Supplementary Note: Substitutions in a nanobody directed at a bacterial copper chaperone

An exposed tryptophan on a strand of the target was the most distinctive feature of the site studied here. The target is a copper chaperone from Bacteroidota, possibly a single domain of a longer protein; such proteins carry copper ions to partner proteins. The binder is a nanobody of 126 residues. All structures and outcomes described below were computed, not measured; they are plausible, but remain untested.

Target sequence: MSEFKFKTNINCNNCIRSVSGFIEEVPHLEKWEVNTDHQNKILNVVGDGLSAEAIIEAVEDAGYDIEIIKE

Starting binder sequence: QVQLQESGGGLVQAGGSLRLSCAASGNDEPFFEMGWYRQAPGKERELVASIFAKGGAIYADSVKGRFTISRDNAKNTVYLQMNSLKPEDTAVYYCAALDLAHRHAPYFDASAFDYWGQGTQVTVSS

Predicted starting complex, target first:
Amino acid sequence: MSEFKFKTNINCNNCIRSVSGFIEEVPHLEKWEVNTDHQNKILNVVGDGLSAEAIIEAVEDAGYDIEIIKE
Amino acid sequence: QVQLQESGGGLVQAGGSLRLSCAASGNDEPFFEMGWYRQAPGKERELVASIFAKGGAIYADSVKGRFTISRDNAKNTVYLQMNSLKPEDTAVYYCAALDLAHRHAPYFDASAFDYWGQGTQVTVSS
Repeated sequence: MSEFKFKTNINCNNCIRSVSGFIEEVPHLEKWEVNTDHQNKILNVVGDGLSAEAIIEAVEDAGYDIEIIKE
Repeated sequence: QVQLQESGGGLVQAGGSLRLSCAASGNDEPFFEMGWYRQAPGKERELVASIFAKGGAIYADSVKGRFTISRDNAKNTVYLQMNSLKPEDTAVYYCAALDLAHRHAPYFDASAFDYWGQGTQVTVSS
């Protein structure tokens, strides 16, 4: 089970809706959420066999910035 | 034929809690987005919260921190946990769903939901 956190600039409801059209299609994604209350707008994703690079590509294709948080 | 059935509404004192449920039937594929709208007398229907198939959620600013949307795809059901209720939350609450086939990006008009329930009344007394 893979779990990744990213800082992003996904900062509004329409932004979340736009990203949803790309991220929901990422293979092996099981759950995702964006916490827009944080300064960094944290995206959290979970999935068995999930690729962090696939998430990055999906968010960038939606037109938003994203950077993995190492921990 | 798709049907959405709301339950869990009622009368509650300010500061109280309610949990709304919306069970869907008649759809062949999971809905792309399910959510809750509300309409108070003399006001326009407004988004309360919505959730996508794999989790991402949207909340109106007026309910953030008090309401939580969740979804159980196995039961084809969406829930709205409403805490710290205020008199201004009084409204008819409608369940809404967007078909997976209609998820084409970009879409920004939340009023374009395909299916609606008949509504459940929530009344918050002071």

Residues are numbered sequentially along each chain, not by an antibody scheme. The tryptophan is W32 of the target. Around it lie the acidic residues E24, E25, E30 and E33, the strongly basic R17, and a helical patch formed by N13, N14, I16, S20, G21 and F22. In the starting design, CDR2 of the binder covered W32: the backbones of K54 and G56 hydrogen-bonded to the backbone of W32, and the ring of F52 packed against it. Binder I58 sat on target N13, I16 and R17. Binder E33 in CDR1 formed a salt bridge with target R17, and binder R103 in CDR3 formed one with target E25. Each mutant below is compared with the reference, meaning the best design at that point.

1. The first mutant carried F to H at position 32 in CDR1 and A to T at position 57 in CDR2 of the binder. F32 had packed on target S20 and E24, while A57 had only grazed I16. The pair was predicted to be strongly beneficial, and the mutant became the reference. H32 kept the packing and added a hydrogen bond to S20; T57 packed on and hydrogen-bonded to E33. Elsewhere, binder K64 gained a salt bridge with target D37, and the side chain of R103 a hydrogen bond to the backbone of G21. The likely reason is that polar side chains suited these polar neighbors better, though the two contributions were not separated.

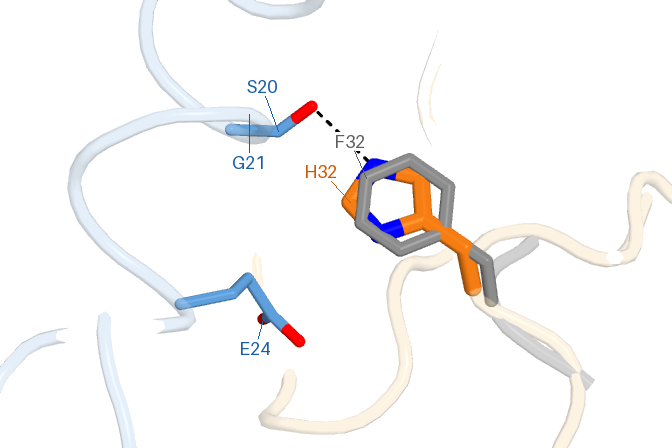
Close-up of F to H at binder position 32, with the old side chain in gray, the new one in orange and target residues S20, G21 and E24 in blue. The close-ups each come from a single predicted structure, whose polar contacts are dashed; the text goes by what most predictions agree on, which may be fewer bonds.

2. The second mutant combined T to E at position 57, H to V at position 104 and F to H at position 108. In the reference, T57 bonded to target E33, H104 lay at the margin of F22, and F108 in CDR3 packed on N14 and R17. Predicted binding was reduced, so the reference stood. E57 lost its contacts with E33 and only skirted I16, V104 had no steady contact, and H108 kept N14 but not R17. A new hydrogen bond from the backbone of Y107 to R17 did not compensate. Repulsion between E57 and the like-charged E33 is a probable contributor, but the three substitutions were tested together.

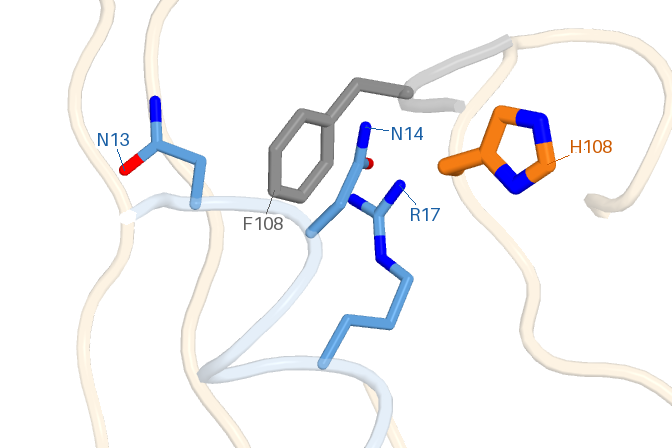
Close-up of F to H at binder position 108, with target residues N13, N14 and R17.

3. Next came A to I at position 53 and F to D at position 108. A53 had been marginal, close to target E24, whereas F108 packed on N14 and R17. This mutant, too, was predicted to be deleterious and was not carried forward. I53 gained a backbone hydrogen bond to E24, but D108 made no steady contact, and H32 no longer packed on E24. The loss probably reflects the exchange of a broad aromatic ring for a small charged group at position 108.

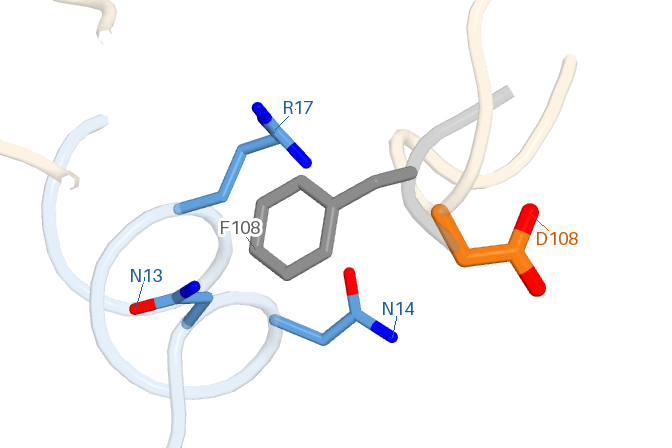
Close-up of F to D at binder position 108, with target residues N13, N14 and R17.

4. The fourth mutant paired S to G at position 50 with P to F at position 106. Both original residues were peripheral: S50 lay near target R17, and P106 near N14. Predicted binding was essentially unchanged, and the reference was retained. G50 lost its slight contact, and F106 remained as marginal as the proline had been. A neutral result is in keeping with two side chains that contributed little to the interface.

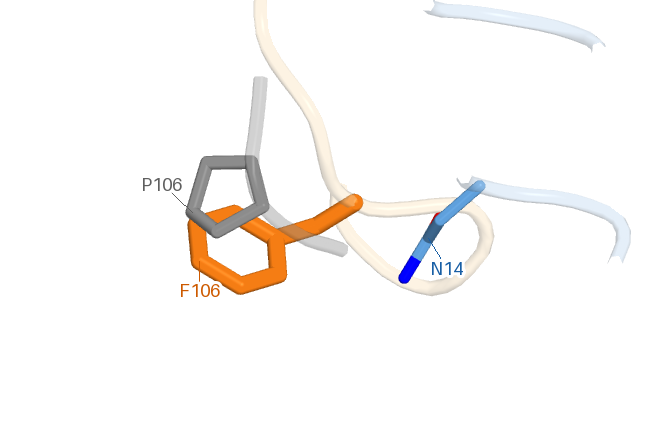
Close-up of P to F at binder position 106, with target residue N14.

5. Three substitutions were then combined: F to Y at position 52, R to S at position 103 and F to L at position 108. F52 packed on target R17, S20 and W32. The side chain of R103 hydrogen-bonded to the backbone of G21, packed on F22 and formed the salt bridge with E25. F108 covered N14 and R17. The mutant was predicted to be strongly deleterious, leaving the reference in place. Y52 kept the packing of F52 and added a hydrogen bond to R17, and L108 kept both of its neighbors, but S103 touched nothing steadily. The short, uncharged serine could not replace the salt bridge, which is the most visible loss, though not an isolated one.

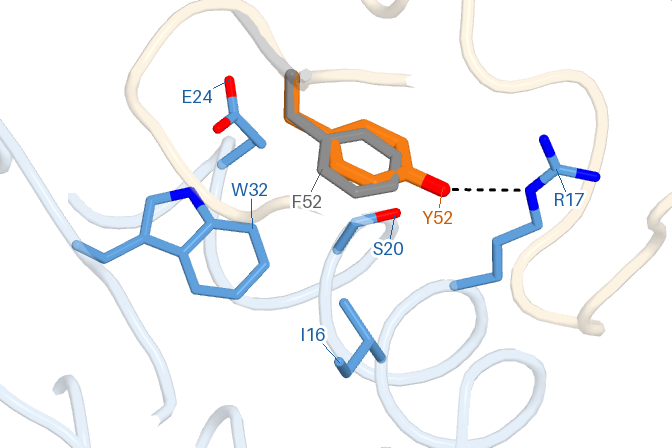
Close-up of F to Y at binder position 52, with target residues I16, R17, S20, E24 and W32.

6. T to N at position 57 was joined with I to W at position 58. T57 bonded to and packed on target E33; I58 packed on N13, I16 and R17. Predicted binding was greatly reduced, and the reference did not change. The model could not place this mutant reliably, so no new contacts can be described. One possible reason is that the tryptophan was too large for the space filled by isoleucine.

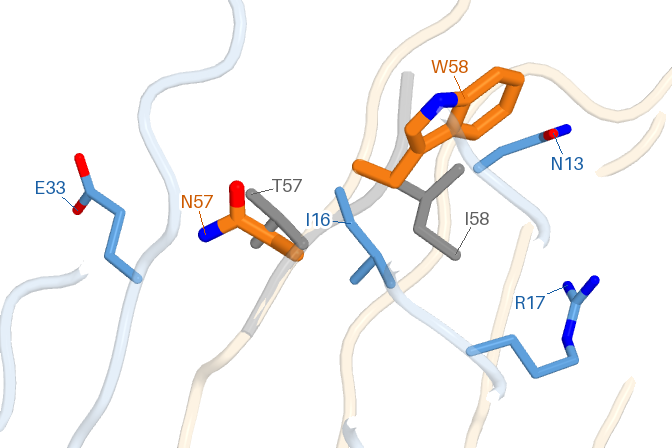
Close-up of T to N at position 57 and I to W at position 58 of the binder, with target residues N13, I16, R17 and E33.

7. This mutant contained K to R at position 54 and T to A at position 57. K54 was richly connected: its side chain hydrogen-bonded to the backbones of target E24 and L29, its backbone bonded to E24 and to the backbone of W32, and it packed on E24 and L29. T57 held E33. The result was predicted to be strongly deleterious, and the reference was kept. R54 preserved all of those contacts and reached the backbone of V26 as well. A57, however, lost E33, and F108 no longer packed on N14. Because the arginine stayed well engaged, the loss of the polar threonine is the likelier cause.

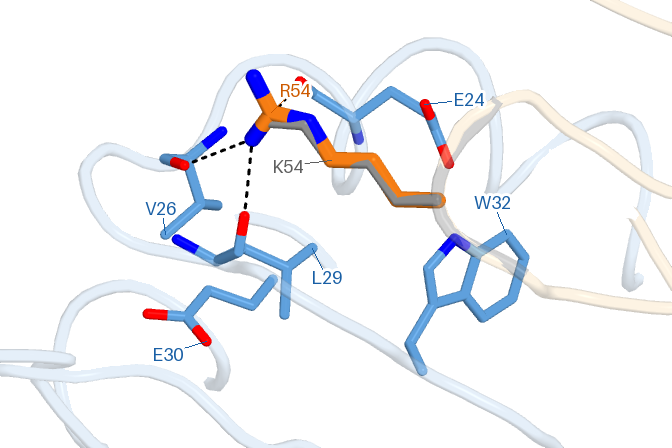
Close-up of K to R at binder position 54, with target residues E24, V26, L29, E30 and W32.

8. G to D at position 55 was tested with R to F at position 103. G55 lay at the fringe of target E24, W32 and E33, and R103 made the contacts with G21, F22 and E25 already described. Predicted binding fell sharply, and the mutant was set aside. D55 stayed peripheral, near E24, K31 and W32, while F103 packed on R17 and G21 without the salt bridge to E25. Both changes made the binder less positive opposite an acidic part of the target, which may explain the result.

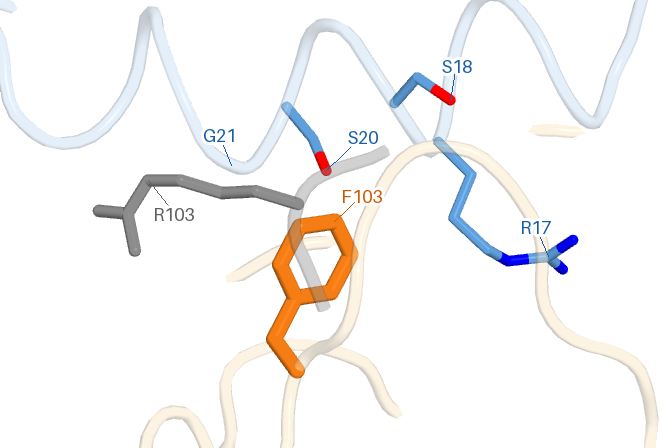
Close-up of R to F at binder position 103, with the old binder laid onto the new pose and target residues R17, S18, S20 and G21.

9. Another triple mutant had I to F at position 58, A to V at position 105 and F to L at position 113. I58 packed on target N13, I16 and R17; A105 had no steady contact, and F113 only brushed R17. The combination was predicted to be strongly deleterious, so the reference remained. F58 packed on the same three residues, yet the backbone hydrogen bond of Y59 to N13 was lost, as were the bonds of R103 to G21 and E25. The bulkier ring may have shifted the surrounding contacts, although the other two substitutions cannot be excluded.

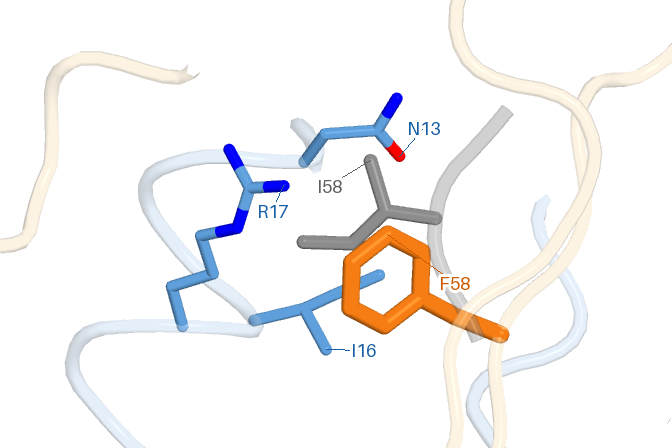
Close-up of I to F at binder position 58, with target residues N13, I16 and R17.

10. K to D at position 54 was combined with Y to F at position 107. K54 had its full set of contacts with target E24, L29 and W32, whereas Y107 was marginal, near N14 and R17. Predicted binding was greatly reduced, and the reference was unaltered. No dependable pose was obtained. Reversing the charge at position 54, next to E24, offers a plausible explanation.

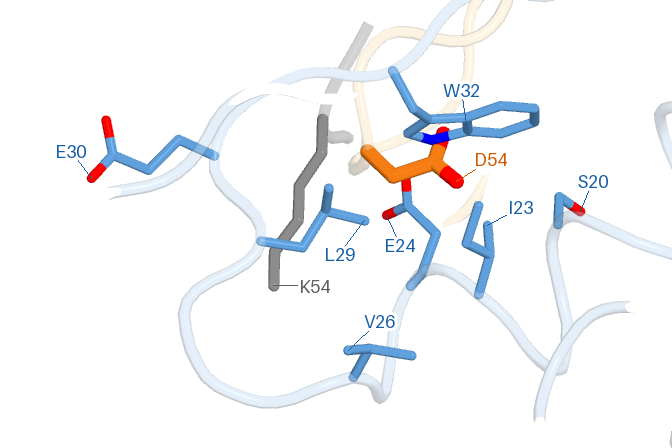
Close-up of K to D at binder position 54, with the variant laid onto the earlier design's pose and target residues S20, I23, E24, V26, L29, E30 and W32.

11. The next mutant held S to Y at position 50, K to M at position 54 and I to T at position 58. S50 was peripheral to target R17, K54 was bound to E24, L29 and W32, and I58 packed on N13, I16 and R17. A strongly deleterious effect was predicted, and the reference was preserved. The arrangement of this mutant was also uncertain, so its contacts are unknown. Threonine is smaller and more polar than isoleucine, and poorer packing at position 58 may have contributed.

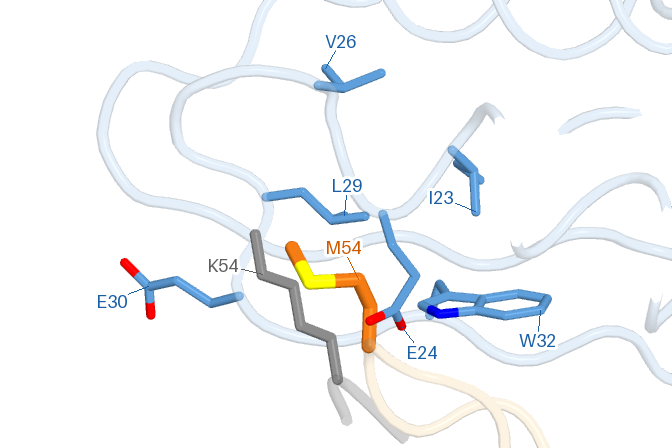
Close-up of K to M at binder position 54, with the variant laid onto the earlier design's pose and target residues I23, E24, V26, L29, E30 and W32.

12. H to R at position 32 was introduced with G to F at position 56. H32 bonded to target S20 and packed on S20 and E24; the backbone of G56 bonded to that of W32. Predicted binding was again much reduced, and neither substitution was kept. R32 moved to G21. F56 packed on I16, W32, E33 and V34, but its backbone bond to W32 disappeared, as did that of K54. New contacts, including a hydrogen bond from H104 to E25, did not offset this. The large ring probably displaced the CDR2 backbone from W32.

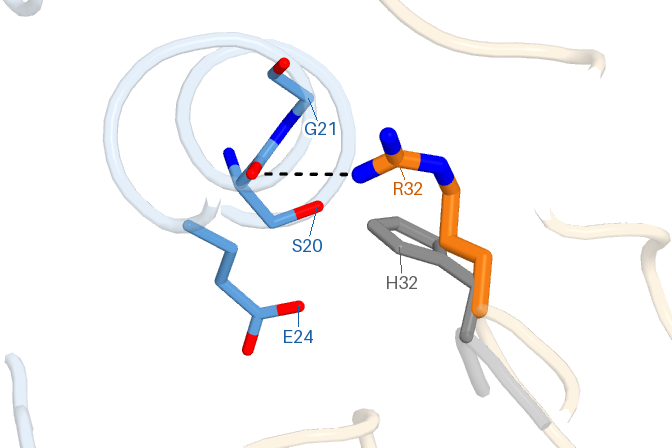
Close-up of H to R at binder position 32, with target residues S20, G21 and E24.

13. Two glutamates were then introduced: F to E at position 52 and R to E at position 103. F52 packed on target R17, S20 and W32, and R103 was bound to G21 and E25. The mutant was predicted to be strongly deleterious, and the reference persisted. The model gave no trustworthy placement. Setting a negative charge at position 103, where the arginine had faced E25, would be expected to cause repulsion.

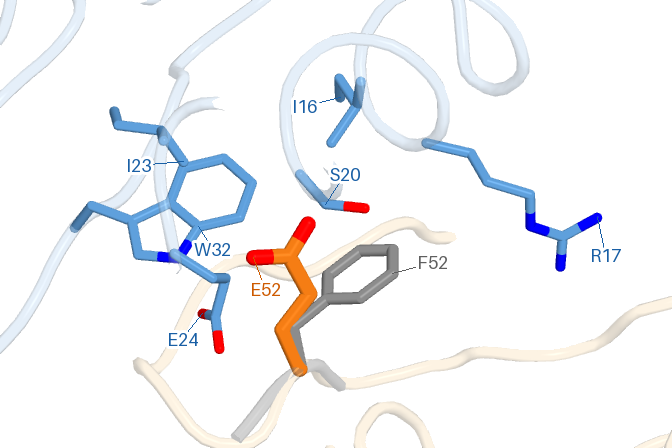
Close-up of F to E at binder position 52, with the variant laid onto the earlier design's pose and target residues I16, R17, S20, I23, E24 and W32.

14. Leucine replaced two neighbors, A to L at position 53 and K to L at position 54. A53 was marginal to target E24, and K54 was the well-connected lysine. The pair was predicted to be roughly neutral, and the reference was left as it was. L54 kept its backbone bonds to E24 and W32 and packed on E24, L29 and E30, while L53 gained a backbone bond to E24 and H104 a bond to E25. The side-chain bonds of K54 were lost, along with contacts of H32, R103 and F108. Gains and losses may simply have balanced.

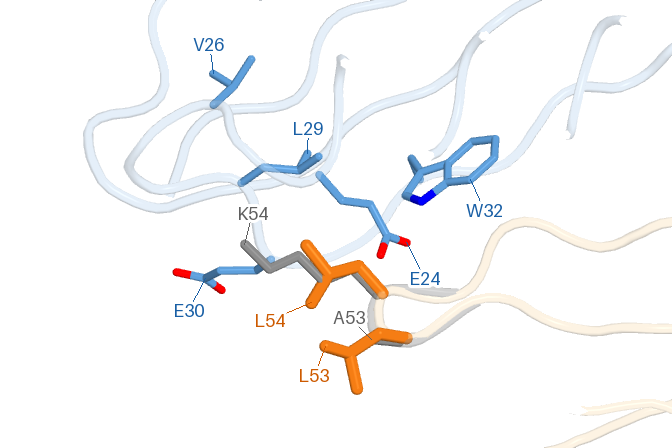
Close-up of A to L at position 53 and K to L at position 54 of the binder, with target residues E24, V26, L29, E30 and W32.

15. K to R at position 54, G to F at position 55 and G to A at position 56 were tested together. K54 held target E24, L29 and W32; G55 lay at the fringe of E24, W32 and E33; G56 made its backbone bond to W32. Predicted binding was improved, and this mutant became the reference. R54 retained the backbone bonds and a side-chain bond to the backbone of L29, and packed on E24, L29 and E30. F55 remained peripheral, while A56 kept the bond to W32 and also packed on it. A positive arginine beside two glutamates is a reasonable source of the gain, but no single substitution was isolated.

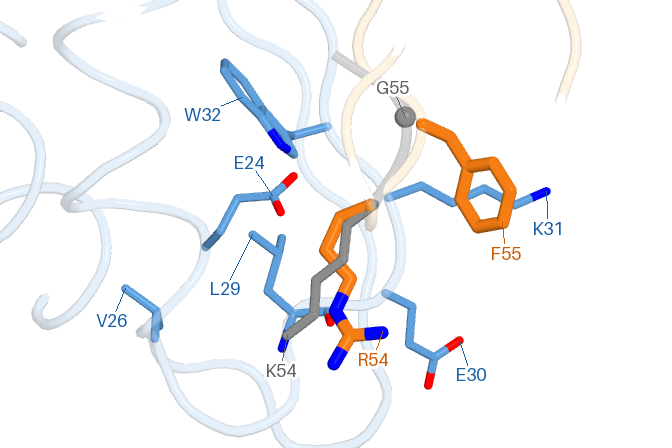
Close-up of K to R at position 54 and G to F at position 55 of the binder, with target residues E24, V26, L29, E30, K31 and W32.

16. In CDR3, L to R at position 100 was combined with Y to N at position 107. Both residues were marginal, L100 near target G21 and Y107 near R17. The mutant was predicted to be beneficial and was adopted as the reference. Neither R100 nor N107 made a steady contact; the one recorded gain was packing of F108 on R17. The contacts therefore do not fully explain the improvement.

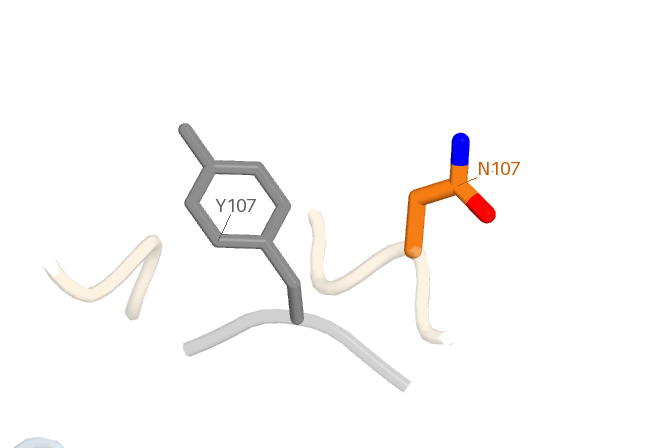
Close-up of Y to N at binder position 107, with no target residue close enough to be drawn.

17. F to D at position 55 was paired with I to Y at position 58. F55 skirted target E30, K31, W32 and E33, and I58 packed on N13, I16 and R17. Predicted binding was greatly reduced, and the reference was maintained. Y58 kept only N13, F52 lost I16, A56 lost its backbone bond to W32, and R103 lost F22. A new salt bridge between R100 and E25 did not rescue the mutant. The larger, more polar tyrosine seems to have fitted the isoleucine site poorly, although D55 may share the blame.

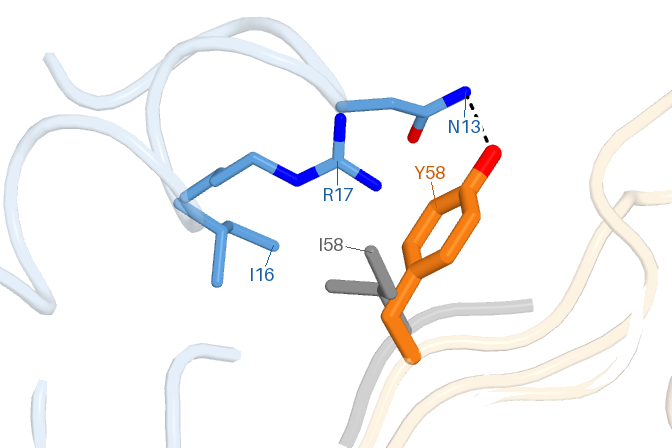
Close-up of I to Y at binder position 58, with target residues N13, I16 and R17.

18. The last mutant had S to H at position 50 and A to G at position 56. S50 was peripheral to target R17, and A56 bonded to and packed on W32. The pair was predicted to be strongly deleterious, and the reference was not replaced. No reliable pose emerged. Glycine had served at position 56 in earlier references, so the bulkier histidine is the more suspect change, but this remains an inference.

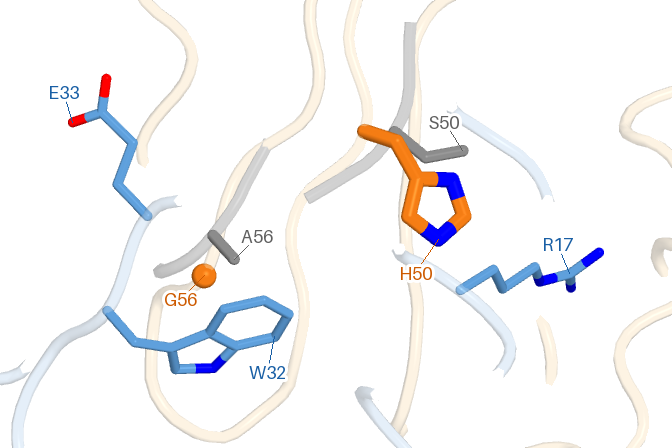
Close-up of S to H at position 50 and A to G at position 56 of the binder, with target residues R17, W32 and E33.

The best design overall was therefore the mutant of paragraph 16, predicted to be far better than the starting binder. It carried H32, R54, F55, A56, T57, R100 and N107.

Final binder sequence: QVQLQESGGGLVQAGGSLRLSCAASGNDEPFHEMGWYRQAPGKERELVASIFARFATIYADSVKGRFTISRDNAKNTVYLQMNSLKPEDTAVYYCAALDRAHRHAPNFDASAFDYWGQGTQVTVSS

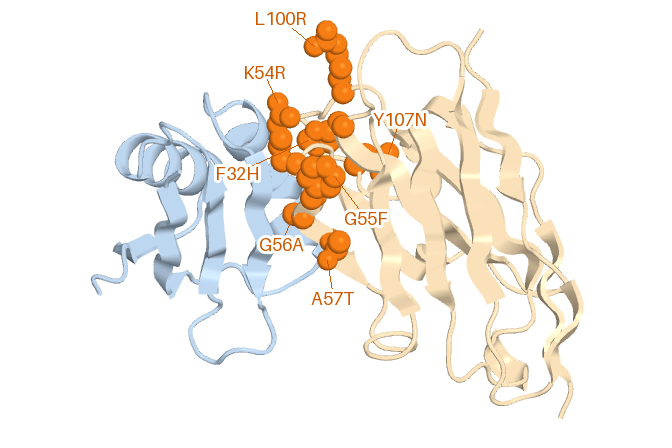
The whole final complex, with the target in pale blue, the binder in pale orange and the side chains that differ from the start shown as orange spheres.

Taken together, the predictions favor a binder whose CDR2 backbone stays bonded to target W32, with a small residue at position 56: glycine and alanine both served, whereas phenylalanine appeared in a much weaker mutant. At position 54, they favor a long side chain that packs beside E24 and L29. Lysine and arginine both worked and leucine was tolerated, while aspartate is best avoided. Threonine at position 57 appears valuable for holding E33, since every mutant that replaced it was predicted to be worse, always alongside other changes. Isoleucine at position 58 is favored against N13, I16 and R17; aromatic residues and threonine all coincided with large losses.

An aromatic residue at position 52 suits R17, S20 and W32, and phenylalanine at position 108 suits N14 and R17. Histidine at position 32 fits the polar edge at S20 and E24. Arginine at position 103 is favored near G21 and E25, and its replacement by serine, phenylalanine or glutamate always accompanied a sharp decline. Binder E33, never varied, kept its salt bridge with target R17. The predictions advise against added negative charge facing the target's glutamates, and against bulk at position 50. Most substitutions were tested in combination, so these preferences remain provisional.